The target is a transcriptional repressor from an unclassified Candidatus Epulonipiscium, and the sequence used here may be a single domain of it.

Target sequence: MAYNTKNRQQLLEIIKSQKDRYIAIDEIHAALEKQNIKMSLSTIYRYIDYLQEENLVSQYIDVNDKKSYFRYIGDNPDCKQHLHLKCTQCGITIHLPPDTLNQDNIQDFKIEYNSSIINGICKNCQ

The starting binder, an 84-residue miniprotein: NKINMKELSKLVEEYAYLVEKVVTTKEQREQLYDGMEKLEKIIYKMISEGDDDKDEIIDVILKAFKKFFKNATRKEVALIAGLN

Predicted starting complex, target first:
């Protein structure tokens, strides 16, 4: 039995509810506030670190805005083996099928699929 | 024993310095979270036990944080301070 406080379980559910989207810390905090859950940033980050260690959540850090973005990956091994496209306008994330790119290495770099993301603009935001 | 605005500003600068560094190890992340928690507790005490205005606290934090992140906004700082 995990030490599931109601607050920590609700944090996980917020991330899971985004399905194919990455969600930023300020969005997580705002969603908790809407549910009258007061959880400090330090507590949110610590629990998300735990979720990452348990392979339930993946993180992407945008170097331009310096925000951390999170997505639920659960026990889905396909998310760990695919590159992702993220719309910079609406945040929708699409899994590229494994055969979309005919390269396992680029410039002698081994691709780290679960932490790599390709930014673009989806058809709906064009 | 009370934290004044100058002491708050100094603590925020120390925190902002940690944020500016590349944080990759679990130890480094815990140091950052400890600093964040310390600020959260101090700000809570300043508001709950004192007469300090929330906007003044946010302004002091923003000014200190901008020394490291010139594009920082009041909304971002209010989130860090738990004053959203």
């Amino acid at each position: 039995m995990a030490y599931n406080t109601k607050n920590r379980q609700q944090l996980l559910e917020i991330i899971k509810s985004q399905k194919d989207r990455y969600i930023a810390i300020d969005e997580i905090h705002a969603a908790l506030e809407k549910q009258n859950i007061k959880m400090s940033l330090s507590t949110i980050y610590r629990y998300i670190d735990y979720l990452q260690e348990e392979n339930l959540v993946s993180q992407y850090i945008d170097v331009n805005d310096k925000k951390s973005y999170f997505r639920y990956i659960g026990d889905n091994p396909d998310c760990k083996q695919h590159l992702h496209l993220k719309c910079t306008q609406c945040g929708i994330t699409i899994h590229l099928p494994p055969d979309t790119l005919n390269q396992d290495n680029i410039q002698d770099f081994k691709i780290e699929y679960n932490s790599s993301i390709i930014n673009g603009i989806c058809k709906n935001c064009q | 024993n009370k934290i004044n605005m100058k002491e708050l500003s100094k603590l925020v600068e120390e925190y902002a310095y940690l944020v500016e560094k590349v944080v990759t190890t679990k130890e480094q992340r815990e140091q950052l979270y400890d600093g964040m928690e310390k600020l959260e507790k101090i700000i809570y005490k300043m508001i709950s036990e004192g007469d300090d205005d929330k906007d003044e606290i946010i302004d002091v934090i923003l000014k200190a944080f901008k020394k490291f992140f010139k594009n920082a906004t009041r909304k971002e700082v209010a989130l860090i301070a738990g004053l959203n």

The target's site includes the helical residues D26, H29, A30, E33, L41, S42, Y45, R46 and D49, the strand residues I61, K66, K67 and S68, and the loop residues K38, S40 and D65. All structures and binding effects described here are computed, not measured. Each step makes substitutions in the best design so far, called the parent.

The first step changes Y to S at position 33, in the binder's second helix. The tyrosine packs against the target's Y45, R46 and D49 and hydrogen bonds to D49. Against the parent, the variant loses heavily on predicted affinity. No reliable complex emerges, probably because serine, although it keeps a hydroxyl, is too short to replace the ring.

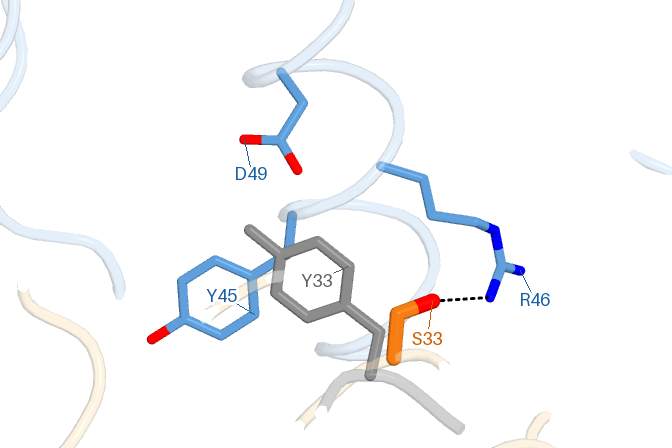
Y to S at position 33, with the old side chain in gray, the new one in orange, and target residues Y45, R46 and D49 in blue. The close-ups each come from a single predicted structure, whose polar contacts are dashed; the text counts only contacts that most of the models share.

Next comes Y to N at position 33, replacing the same ring on the target's Y45, R46 and D49. Predicted binding is greatly reduced, and the binder's placement is again uncertain. Asparagine can form hydrogen bonds, but it likely offers too little packing surface.

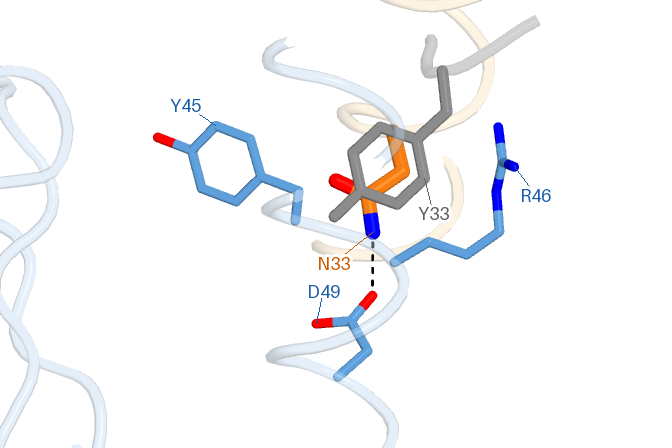
Y to N at position 33, beside target Y45, R46 and D49.

The third step pairs D to Q at position 34 with E to I at position 37. Both acids form salt bridges from the second helix to the target's R46. The parent is by far the better predicted binder, and the variant has no dependable pose. Removing two negative partners from one arginine is a plausible cause, though their separate costs are unknown.

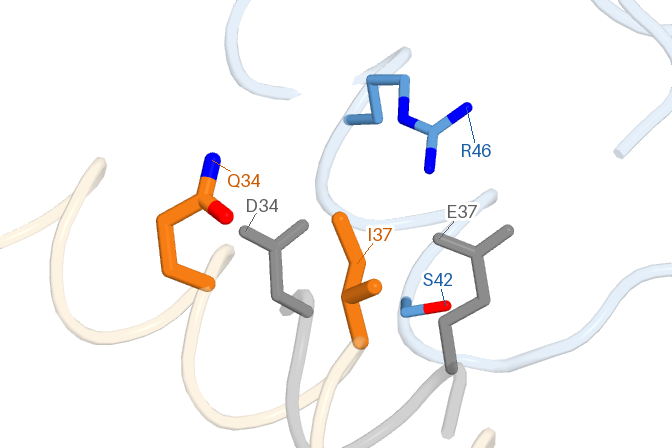
D to Q at position 34 and E to I at position 37, near target S42 and R46.

Now the first helix takes V to D at position 22, where valine makes no steady target contact. The variant wins on predicted affinity by a wide margin and becomes the parent. The aspartate packs against the target's I61. Binder V19 gains target L41 and binder E76 settles against the like-charged target D26, while binder L79 leaves D26 and binder E40 loses a hydrogen bond to the L41 backbone. An acid beside isoleucine is no obvious match, so the gain may reflect this wider rearrangement.

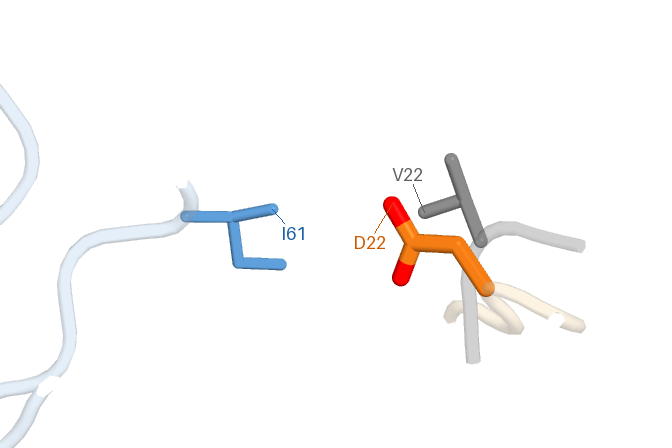
V to D at position 22 near target I61, with the old binder laid onto the new pose.

The following substitution is M to L at position 36, in the second helix, where methionine lies against the target's L41, S42 and Y45. Modelled binding drops sharply, and no trustworthy pose is found. Both residues are hydrophobic, but branched leucine may not fit where a slender, flexible methionine does.

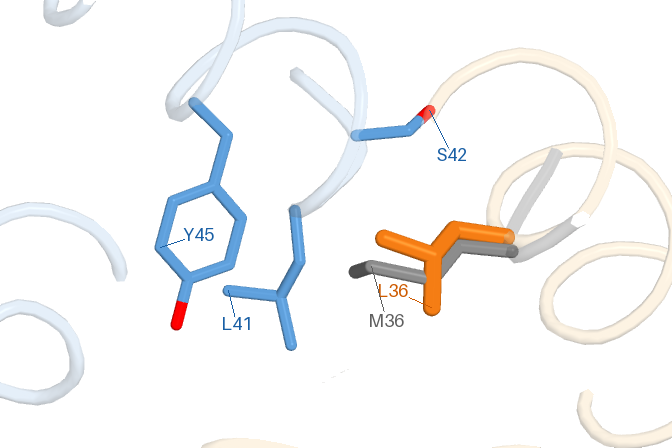
M to L at position 36, beside target L41, S42 and Y45.

Step six combines Q to K at position 28 with E to D at position 30. The glutamine sits in a loop without steady target contact, and the glutamate, in the second helix, only grazes the target's R46 in this parent. The variant is the better predicted binder, and both substitutions carry forward. Binder K28 also makes no steady contact, and binder D30 lies near the like-charged target D49. Binder Y33 gains a backbone hydrogen bond with target R46, while binder V19 loses target L41. These contacts do not clearly explain the gain, and neither substitution can take the credit alone.

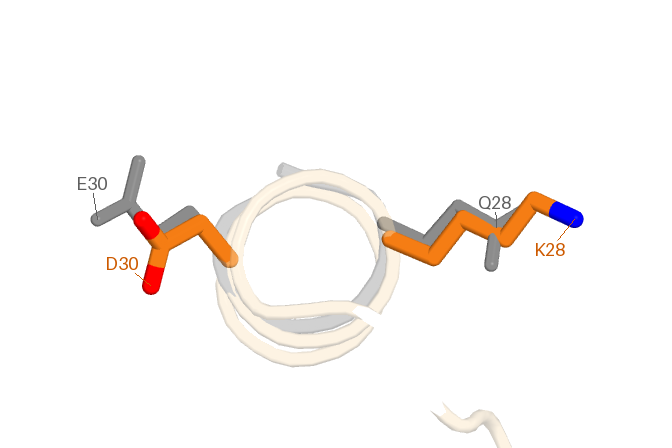
Q to K at position 28 and E to D at position 30, with no target residue close enough to draw.

The next step changes Y to V at position 15 and E to D at position 20, both in the first helix. The tyrosine rests on the target's L41 and the glutamate on its K66. The variant falls far behind the parent on predicted affinity and cannot be placed with confidence. Both side chains shrink, so lost reach at either position could be responsible.

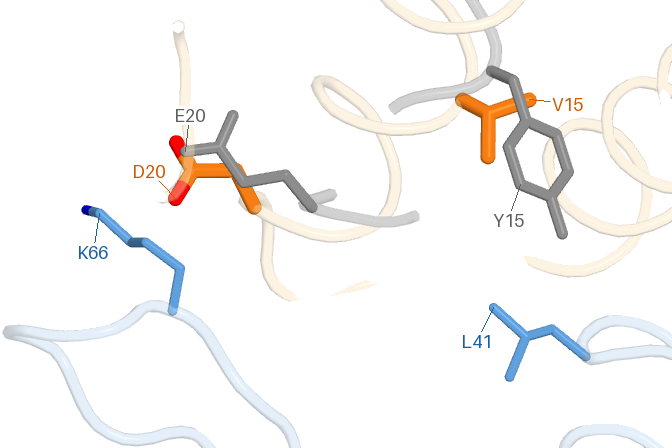
Y to V at position 15 and E to D at position 20 near target L41 and K66, with the variant laid onto the earlier pose.

Then comes D to V at position 22, exchanging the aspartate on the target's I61 for the original residue. Predicted binding improves, and this variant becomes the parent. Valine now packs against the target's Y45. Binder V19 regains target L41, binder V23 meets target K66, and binder Y33 hydrogen bonds to target D49. The repulsion between binder D30 and target D49 disappears, although so do the contacts of binder K26 with target E53 and binder M36 with target Y45. Since the opposite substitution is favored in step four, the preference here probably depends on the pose and on the intervening changes at positions 28 and 30.

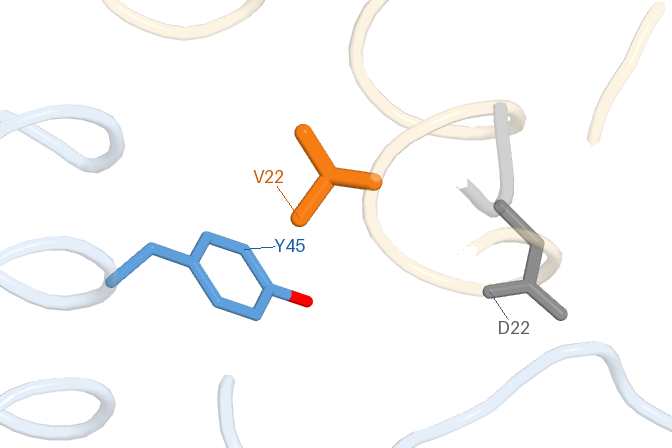
D to V at position 22 near target Y45, with the old binder laid onto the new pose.

Step nine makes V to E at position 23 and L to D at position 79. The valine, in the first helix, touches the target's K66, and the leucine, in the fourth, covers its H29, A30 and E33. The parent is much the stronger predicted binder. The new glutamate hydrogen bonds to the target's Y45 and S68, but the aspartate retains only A30. Among other shifts, binder V19 loses target L41 and binder N84 loses its hydrogen bond to target E33. The new polar contacts apparently cannot repay the lost hydrophobic packing.

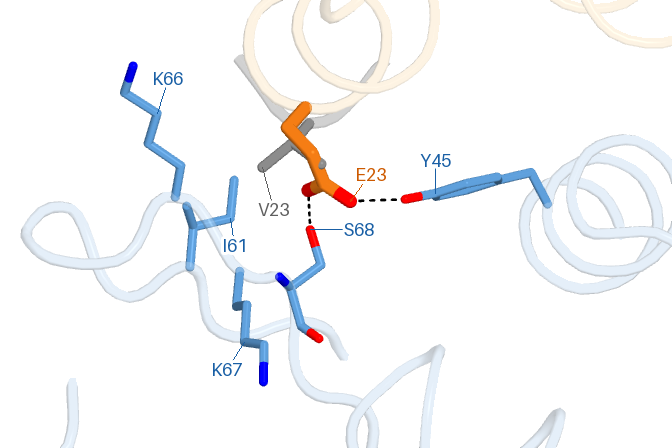
V to E at position 23, among target Y45, I61, K66, K67 and S68.

Near the end of the second helix, Y to F at position 44 alters a residue that just brushes the target's S40. The variant roughly ties on predicted affinity, and the parent stays. Phenylalanine makes no steady contact, while binder I80 picks up target L41. The hydroxyl seems to contribute little.

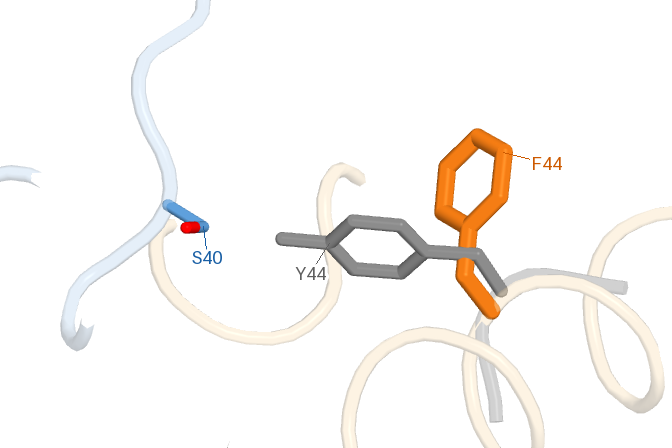
Y to F at position 44, near target S40.

The next substitution is V to K at position 23, again replacing the valine against the target's K66. Computed binding is reduced. The lysine hydrogen bonds to the target's Y45, S68 and K66 backbone and still packs on K66. However, binder F68 loses its backbone hydrogen bond with K66, and binder R29 and L79 lose packing on target D49 and E33, respectively. A long charged side chain here may gain bonds locally while unsettling the wider interface.

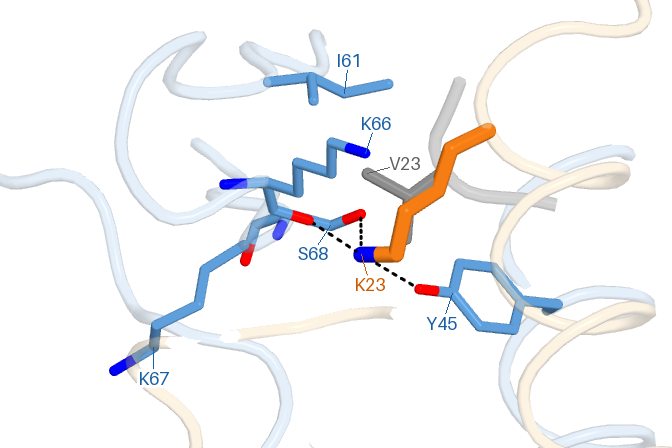
V to K at position 23, among target Y45, I61, K66, K67 and S68.

Step twelve is M to E at position 36, where methionine now contacts the target's L41 and S42. The parent is the better predicted binder by a long way, and the variant finds no convincing pose. Burying a charge against leucine is likely costly. Together with the leucine result, this suggests that both shape and nonpolar character matter.

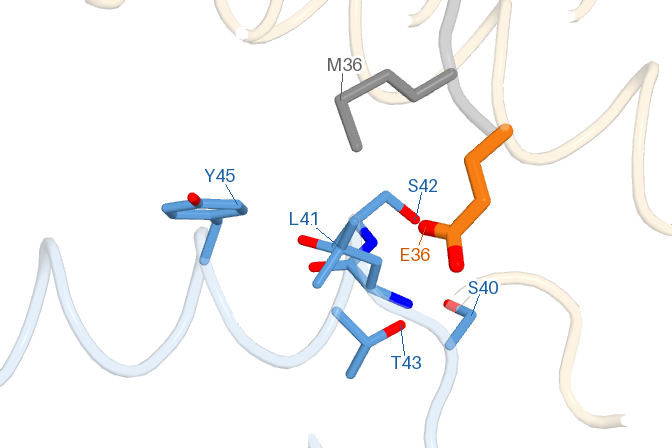
M to E at position 36 near target S40, L41, S42, T43 and Y45, with the variant laid onto the earlier pose.

Next, Y to W at position 33 accompanies E to D at position 37. The tyrosine lies on the target's Y45, R46 and D49, and the glutamate forms a salt bridge with R46. The variant loses badly on predicted affinity. Tryptophan keeps all three packing partners and has a backbone hydrogen bond with R46, but none to D49, and the aspartate only skims S42 and R46. Binder R29 and L79 also lose packing on target D49 and H29, respectively. The shorter acid, the bulkier ring or both may be at fault.

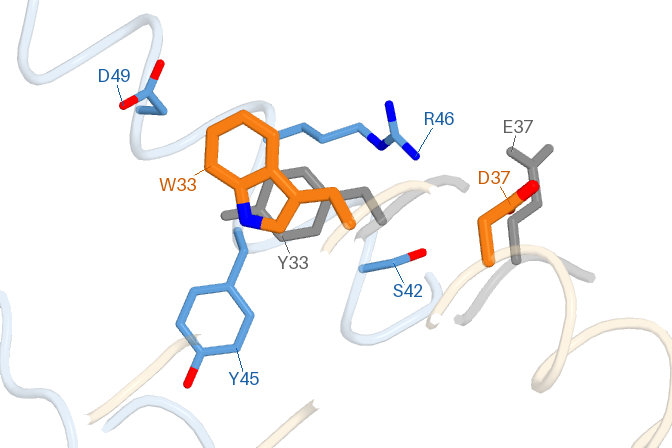
Y to W at position 33 and E to D at position 37, beside target S42, Y45, R46 and D49.

The following step joins D to S at position 30 with E to P at position 37. The aspartate has only marginal contact with the target's R46, whereas the glutamate forms a salt bridge with it. Predicted binding falls steeply, with no reliable pose. Proline removes that charge and tends to disrupt helices, making it the likelier cause, though it is not tested alone.

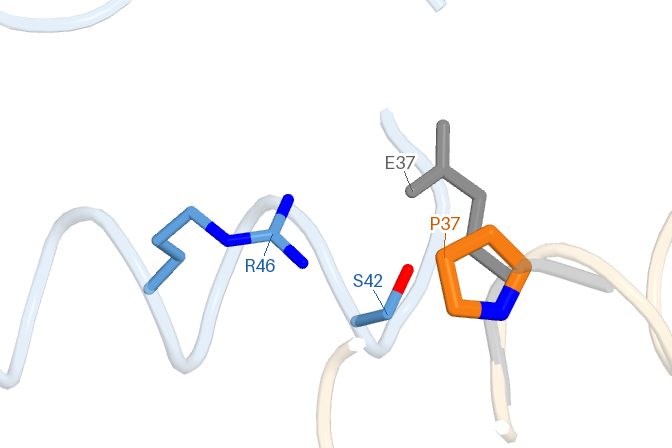
E to P at position 37, near target S42 and R46.

Now Y to F at position 33 removes the hydroxyl that bonds to the target's D49. Neither design is clearly the better predicted binder, so the parent remains. Phenylalanine still packs against the target's Y45, R46 and D49, and binder I80 gains target L41. Read alongside serine and asparagine, this suggests that the ring matters more than its hydrogen bond.

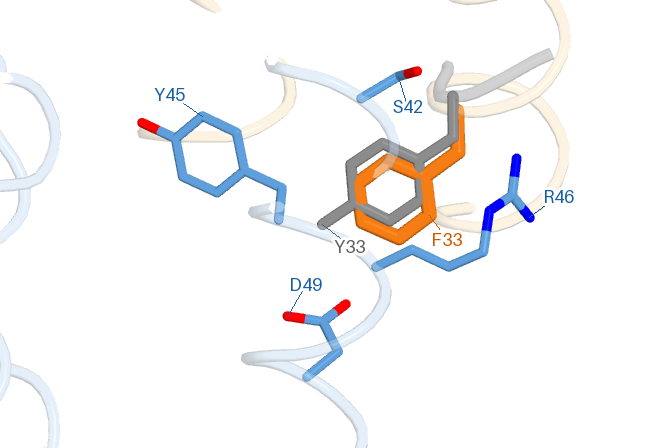
Y to F at position 33, beside target S42, Y45, R46 and D49.

Step sixteen combines E to D at position 20 with F to W at position 69, in a binder loop. Both old residues pack against the target's K66, and the glutamate also forms a salt bridge with it. The variant loses on predicted affinity. Aspartate keeps the bridge but not the packing, while tryptophan keeps its packing and adds a hydrogen bond to the K66 backbone. Glutamate's extra length may matter, but the two effects cannot be separated.

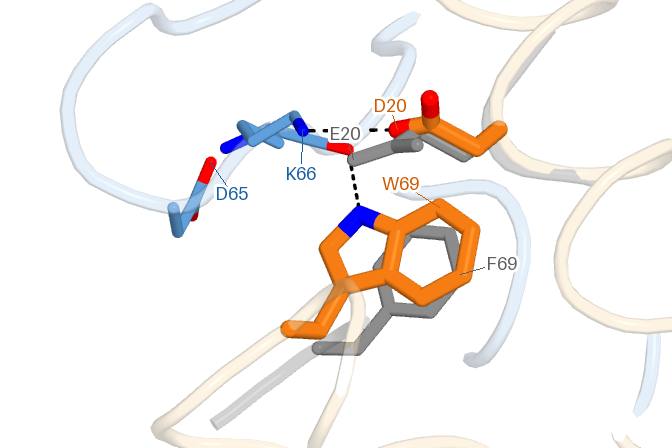
E to D at position 20 and F to W at position 69, near target D65 and K66.

Then E to Q at position 40 is paired with L to N at position 79. The glutamate, in the second helix, hydrogen bonds to the target's S40 and S42, including the S42 backbone, and the leucine covers its H29, A30 and E33. Modelled binding is much weaker, and the pose is unresolved. Glutamine is a weaker hydrogen bond acceptor and asparagine gives up hydrophobic surface, so either could contribute.

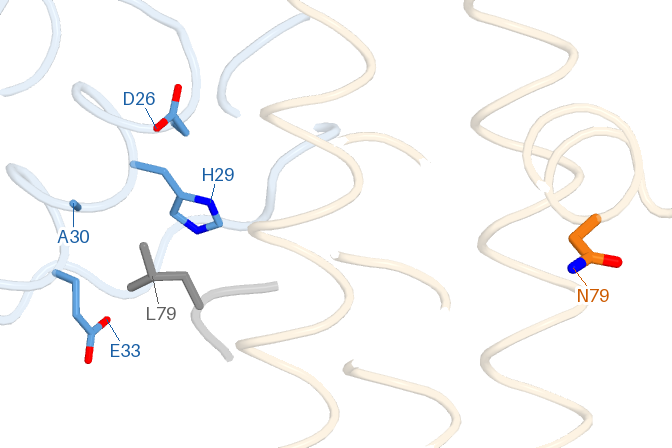
L to N at position 79 near target D26, H29, A30 and E33, with the variant laid onto the earlier pose.

The next step, L to G at position 79, strips that side chain from the target's H29, A30 and E33. The parent is far ahead in predicted binding. Glycine makes no steady contact, and the binder shifts: its V12, A16 and Y17 take over target L41, Y45 and K66 from its V19, V22 and E20, respectively. The leucine therefore seems to anchor the pose, although glycine may also loosen the helix.

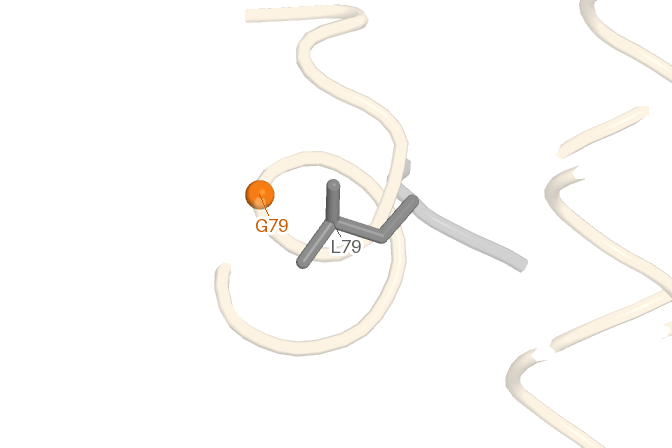
L to G at position 79, with the old binder laid onto the new pose and no target residue close enough to draw.

Step nineteen makes V to A at position 19 and N to M at position 71. The valine, in the first helix, packs against the target's L41, while the loop asparagine hardly reaches its D65. Against the parent, the variant loses on predicted affinity. Neither new residue holds a steady contact, and binder R29 stops packing on target D49. Losing hydrophobic cover on L41 is the simplest explanation, though the methionine could share the blame.

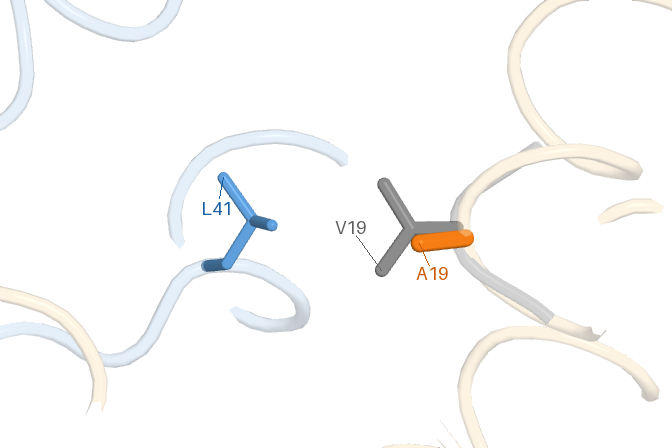
V to A at position 19, near target L41.

The best design overall is the one from step eight: NKINMKELSKLVEEYAYLVEKVVTTKEKRDQLYDGMEKLEKIIYKMISEGDDDKDEIIDVILKAFKKFFKNATRKEVALIAGLN

It has a confidently modelled interface and is predicted to bind far better than the start. Because position 22 returns to valine, it differs only by Q to K at position 28 and E to D at position 30, and its contacts do not readily explain so large a gain.

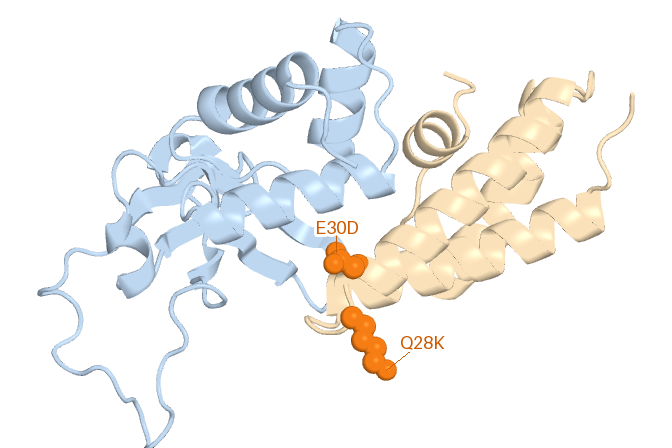
The whole final complex, with the target in pale blue, the binder in pale orange, and side chains that differ from the start as orange spheres.

For this target, the predictions favor a tyrosine or phenylalanine at binder position 33, lying across target Y45, R46 and D49, a methionine at 36 against target L41 and S42, and a leucine at 79 on target H29, A30 and E33. With evidence only from paired substitutions, they also favor acids at binder positions 34 and 37 for target R46, preferably glutamate at 37, glutamate at 40 for the target's serines, and glutamate at 20 for target K66. Valines at binder positions 19 and 23 supply compact packing on target L41 and K66, while the choice at 22 depends on context. The predictions argue against small polar residues at 33, leucine or glutamate at 36, proline at 37, glycine or small polar residues at 79, and long charged side chains at 23, even when these add hydrogen bonds.